Target, a DinB family protein from an Armatimonadota bacterium (possibly a single domain of it): MPMHADLEPHWLQAESLKADLLARVTSMPEDVRRTPPKSGEWSPLQVLSHLLVAERFVTGFASAKSDSKERRANPVVIGLLCRVLRAGIPLPAPEVMAPGLTPVSLETLAADWNQEREKLRNTLAQHSPDEPFGLHPIFGVVTTRQTAGMLAAHMVYHVKRFPKAAR

Starting design, a 75-residue minibinder: MRRLSREEREDLERLVRIFEREAERAKRRPDATREGSRQYFNQRMNELIPRASDYDPRTAFRAAEIVKRRHFGRR

The site on the target combined a largely hydrophobic patch (V53, F57, F61, V96, M97, L135 and P137) with exposed backbone between E95 and L101. The binder laid its second helix along the target's A98 to L101 stretch and on toward F57, while its third helix covered the patch and reached E95. All structures and effects on binding described here were computed predictions, and none was measured. Each candidate was built from and compared with the parent, meaning the best design up to that point. Mutations always refer to the binder.

The first candidate combined Y40R and K68Y. In the binder's second helix, Y40 had only grazed the target's L101. In the third, K68 had lain against the target's E95, forming a salt bridge and a hydrogen bond to its backbone. Note on the pair: predicted binding went up. R40 rested on L101, and Y68 gave up the polar links to cover both E95 and V96. Nearby hydrogen bonds shifted, with the binder's R38 replacing N42 at the target's P99 backbone and N42 reaching that of E95. Broader packing at the edge of the site may have outweighed the lost salt bridge, though neither mutation was tried alone. This became the parent.

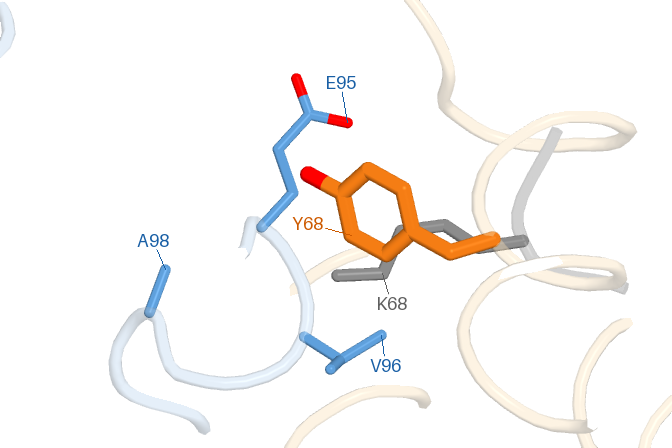
K68Y beside the target's E95, V96 and A98, with the old side chain gray, the new one orange and target residues blue. Dashes in these pictures mark polar contacts in a single prediction; the description keeps to bonds found in a majority of the models.

Next came A52M, in the loop between the second and third helices, where alanine had brushed the target's S63. Probably, A52M left the binder holding the target more tightly, according to the prediction. M52 itself made no lasting contact, but the binder's P57 and A64 settled against the target's L135 and V96, respectively, while its R2 lost touch with the target's E70. Any benefit was presumably indirect, perhaps through the seating of the third helix. The parent now carried Y40R, K68Y and A52M.

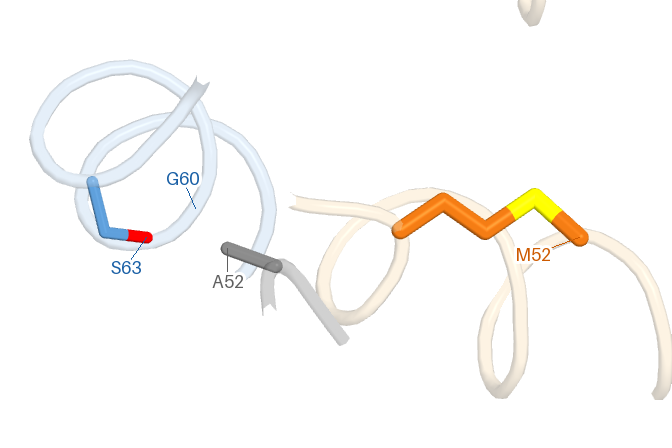
A52M near the target's G60 and S63.

F61M changed the third-helix residue that sat among the target's F57, V96, M97 and P137. Consequence of F61M: predicted binding was preserved. Methionine reached the same partners, suggesting that a flexible nonpolar side chain could fill this space about as well as a ring. The parent was kept.

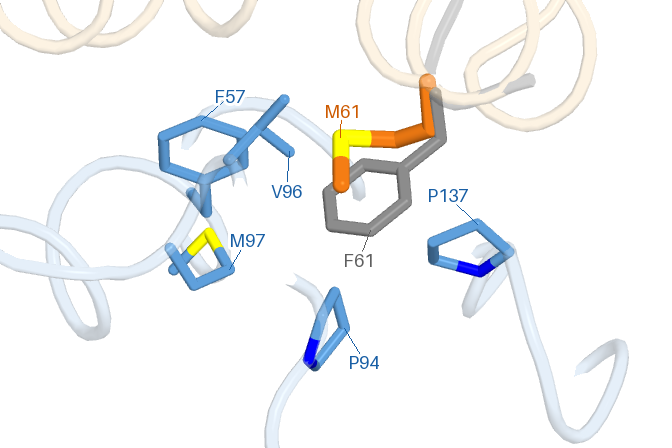
F61M among the target's F57, P94, V96, M97 and P137.

N42Q lengthened a second-helix amide that had hydrogen-bonded to the target's backbone at E95 and A98 and leaned on V96. Here N42Q lowered modelled binding. Glutamine kept only the E95 bond, and the binder's R38 lost the target's P99, although Y68 gained a hydrogen bond to E95. The extra methylene likely put the amide out of register with backbone groups that asparagine could bridge. The mutation was dropped.

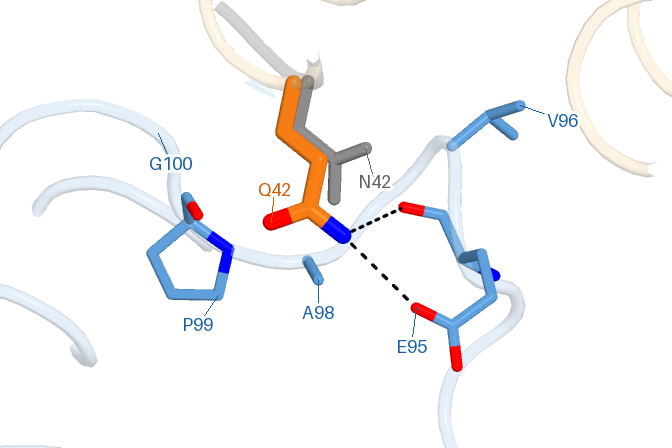
N42Q beside the target's E95, V96, A98, P99 and G100.

E8R and D54E were tried together. The binder's E8, in the first helix, had no regular partner on the target, and its loop residue D54 only skimmed the target's K65. Note on these two: predicted binding stayed put. R8 formed a salt bridge with the target's E70, while E54 made no persistent contact. An exposed ion pair may gain little over leaving both charges in water. Neither was retained.

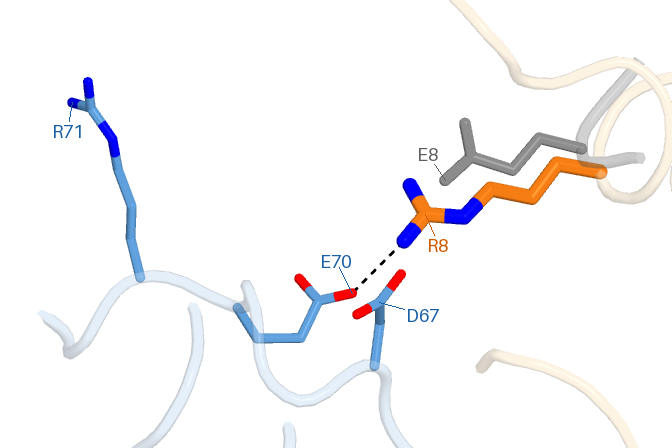
E8R near the target's D67, E70 and R71.

L4F altered the binder's N-terminal loop, where leucine had no stable contact with the target. L4F probably left the binder attached just as tightly, as modelled. The phenylalanine found no partner either, so the larger side chain apparently had no target surface to bury. The parent was unchanged.

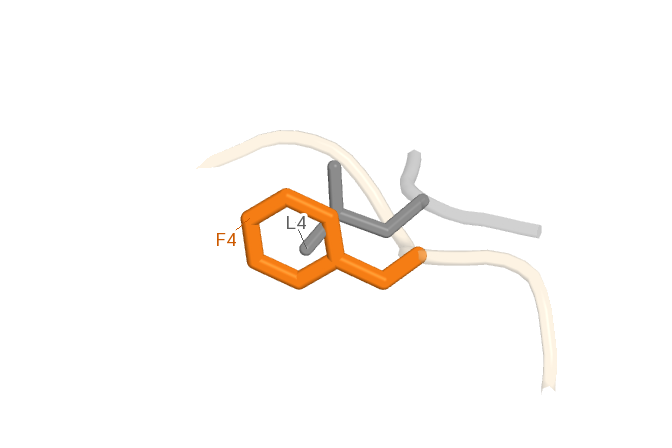
L4F, with no target residue close enough to be drawn.

The next candidate paired N42Y with R58Y. The binder's N42 had bridged the target's E95 and A98 backbone and touched V96, and its R58, in the third helix, had lain against the target's P137. Consequence of the two tyrosines: greatly weakened binding in the prediction. The complex could not be placed with confidence, so no new contacts could be read. Losing the short amide at 42 was a plausible cause, given the glutamine result, but R58Y could also have contributed. Both were discarded.

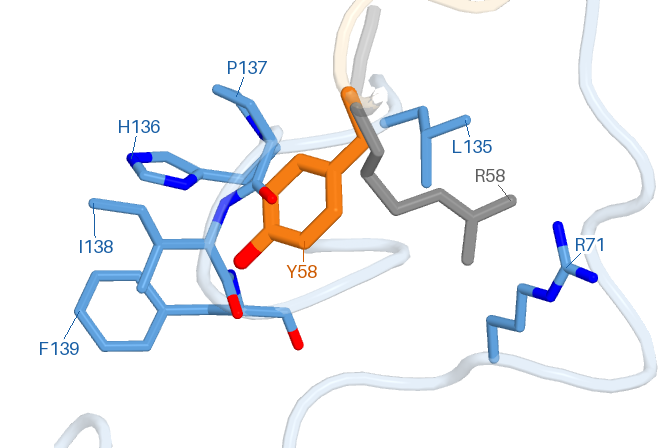
R58Y, with the variant laid onto the parent's pose, near the target's R71, L135, H136, P137, I138 and F139.

P50H replaced a proline late in the second helix that had nestled against the target's R56 and F57. Here P50H sharply lowered predicted binding. Histidine touched R56 but not F57, and the binder's N42 came away from the target's V96. The compact, nonpolar proline probably fitted against F57, and may have shaped the end of the helix, in a way the larger polar ring could not. Proline stayed.

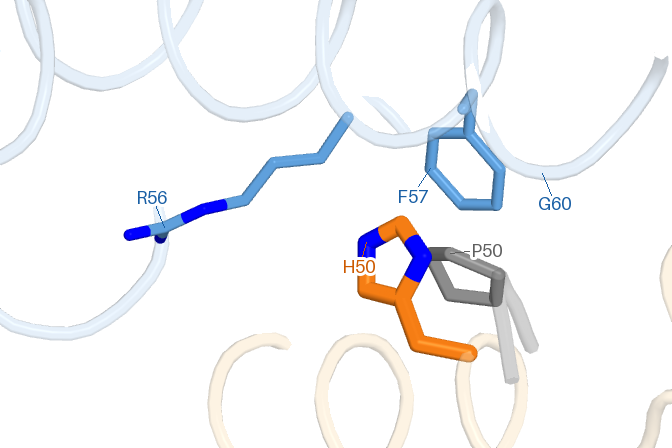
P50H beside the target's R56, F57 and G60.

S53G was then combined with F61M. The binder's loop residue S53 had rested on the target's S63, and its F61 on the target's F57, V96, M97 and P137. Note on this combination: computed binding held level. G53 made a backbone-to-backbone hydrogen bond with the target's K65, and M61 again kept the ring's partners. Since F61M alone had been neutral, the glycine seemed to swap one modest contact for another. The parent stood.

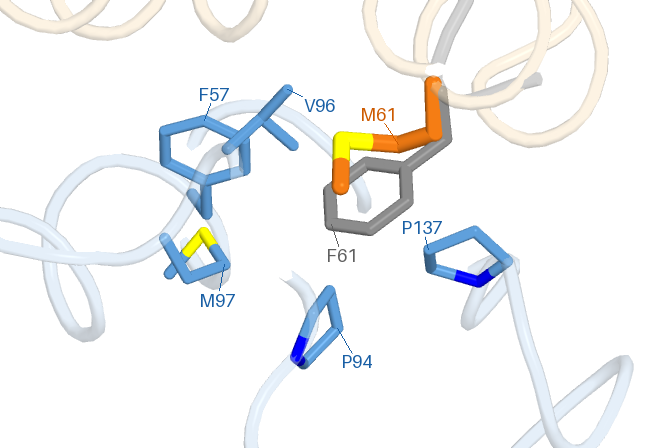
F61M with the target's F57, P94, V96, M97 and P137 around it.

Q39S and D56Q followed. The binder's Q39, in the second helix, had lain over the target's G100, and its loop residue D56 had only slight contact with the target's L135. Probably, by the prediction, the pair left the binder gripping the target less tightly. S39 touched L101 and hydrogen-bonded to its backbone, while Q56 met L135 and hydrogen-bonded to the target's E70. Other contacts appeared too, including a salt bridge from the binder's D11 to the target's K65. However, the binder's R38 lost P99, and its N42 lost both V96 and the A98 backbone. Those losses may have outweighed the gains, though which mutation caused them was unclear. Neither was carried forward.

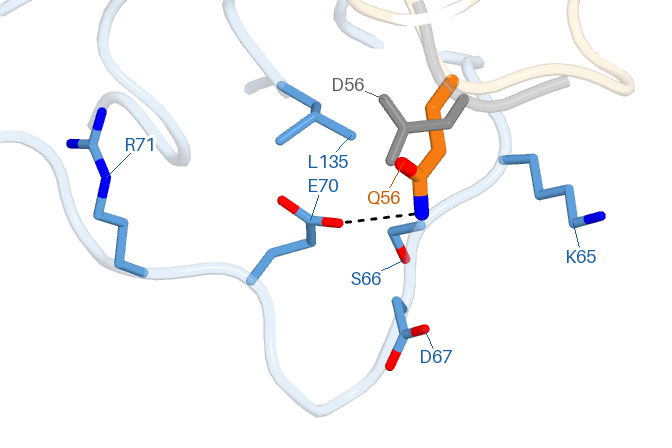
D56Q near the target's K65, S66, D67, E70, R71 and L135.

E65L changed a third-helix glutamate that had leaned on the target's V96. Consequence of E65L: essentially unchanged binding in the model. Leucine also touched V96, and the binder's R2 regained a salt bridge with the target's E70. The nonpolar stem of glutamate may already have supplied what packing this position offered. The mutation was not kept.

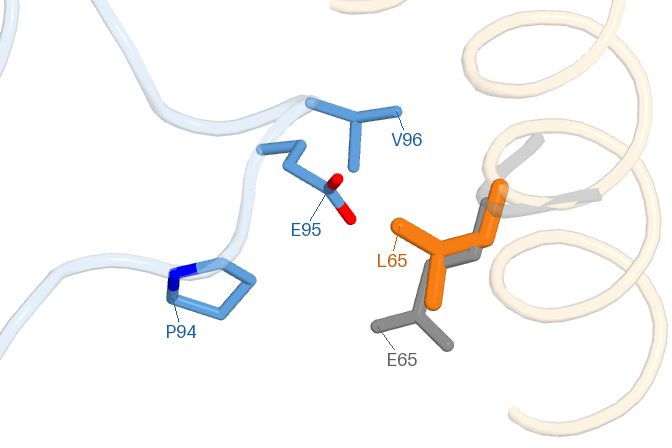
E65L beside the target's P94, E95 and V96.

Another candidate joined Q39L to E65D, at binder positions that had contacted the target's G100 and V96, respectively. Here the pair kept predicted binding steady. L39 covered both G100 and L101, whereas the shorter D65 no longer reached the target. The binder's R38 lost P99 and its N42 lost V96, but N46 gained a hydrogen bond to the target's A98 backbone, Y68 gained one to E95, and P57 reached P137. Gains and losses may simply have cancelled, and the parent remained.

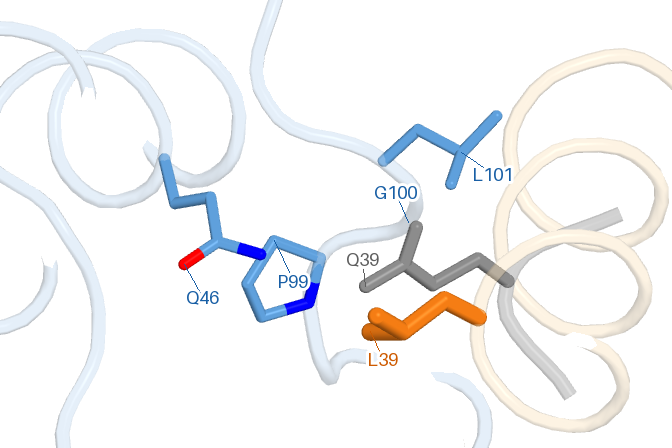
Q39L near the target's Q46, P99, G100 and L101.

F61Y and R69I both fell in the third helix. The binder's F61 had filled the space among the target's F57, V96, M97 and P137, and its R69 had formed a salt bridge with the target's E95. Note on this double mutation: predicted binding went down steeply. Y61 kept the same neighbours, I69 made no lasting contact, and the binder's N42 and A64 both lost V96. A hydroxyl in nonpolar surroundings, the missing salt bridge, or both could have been responsible. The candidate was set aside.

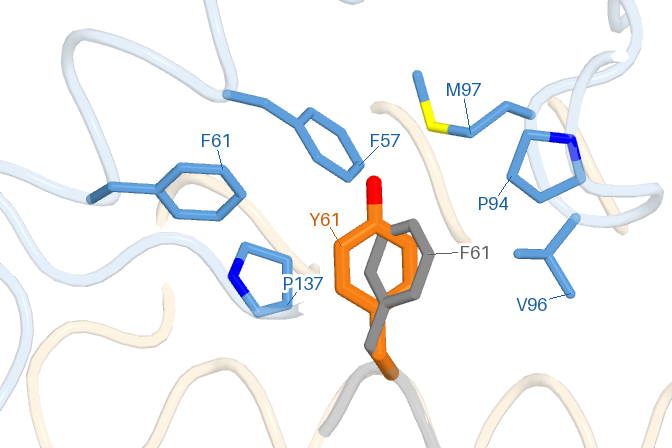
F61Y among the target's F57, F61, P94, V96, M97 and P137.

F61Y was also tried with R2H. The binder's F61 had the same hydrophobic partners as before, and R2, in its N-terminal loop, had no consistent contact in the parent. Probably, in the model, these mutations left the binder holding the target far less tightly. H2 found no partner, Y61 again kept the ring's contacts, and the binder's P50 lost the target's R56. F61Y was never tested alone, but its presence in both steep drops made it the likeliest cause. With phenylalanine and methionine both accommodated, the cost plausibly lay in burying the hydroxyl or making room for it. The parent was retained.

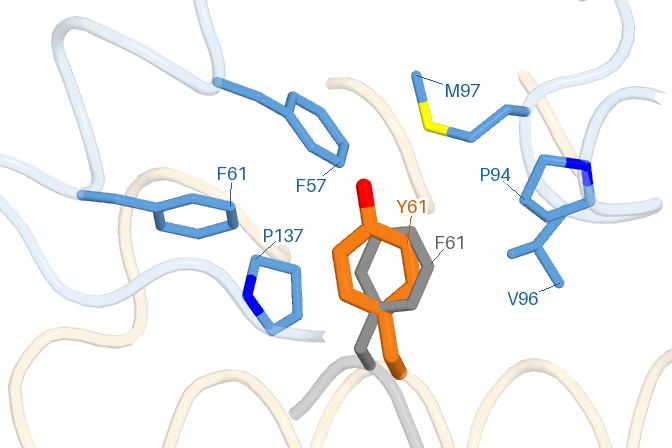
F61Y with the target's F57, F61, P94, V96, M97 and P137 nearby.

P57R and A64S changed small residues of the third helix. The binder's P57 had sat against the target's F61, A64 and L135, and the binder's own A64 against the target's V96. Consequence of the pair: weakened binding, as computed. R57 lay along the target's G60 and F61 and hydrogen-bonded to S63 and the G60 backbone, but no longer touched the target's A64 or L135. S64 stayed on V96, and the binder's N42, M45 and D54 picked up further contacts. The new interactions perhaps did not repay the loss of snug nonpolar packing, though the two mutations were not separated. Both were dropped.

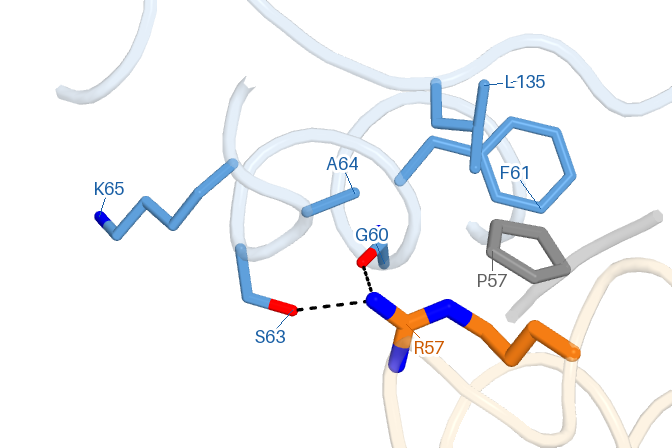
P57R beside the target's G60, F61, S63, A64, K65 and L135.

The best design overall carried Y40R, A52M and K68Y. It was predicted to bind better than the start, with a confidently modelled interface.

Final design: MRRLSREEREDLERLVRIFEREAERAKRRPDATREGSRQRFNQRMNELIPRMSDYDPRTAFRAAEIVYRRHFGRR

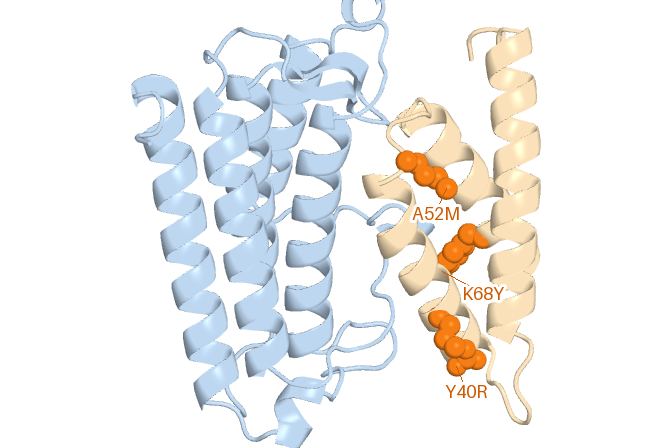
The whole final complex, with the target pale blue, the binder pale orange and the side chains that differ from the start as orange spheres.

For this target, the predictions favored a nonpolar core flanked by well-placed hydrogen bonds to backbone. Binder position 61 suited phenylalanine or methionine against the target's F57, V96, M97 and P137. Position 50 favored proline against the target's R56 and F57, and position 42 the short amide of asparagine, spanning the E95 and A98 backbone. The binder's small P57 and A64 and its E95 salt bridge through R69 looked worth keeping, although each was changed only alongside another mutation. At the edges, the models favored R40 on the target's L101 together with Y68 over E95 and V96, plus methionine in the binder's loop at 52. Binder positions 4 and 65 were more tolerant. The changes to avoid were a longer side chain at 42, histidine at 50 and, most likely, tyrosine at 61. New polar contacts at the rim brought no clear predicted gain, least of all when the core packing or the hydrogen bonds around the binder's N42 were disturbed.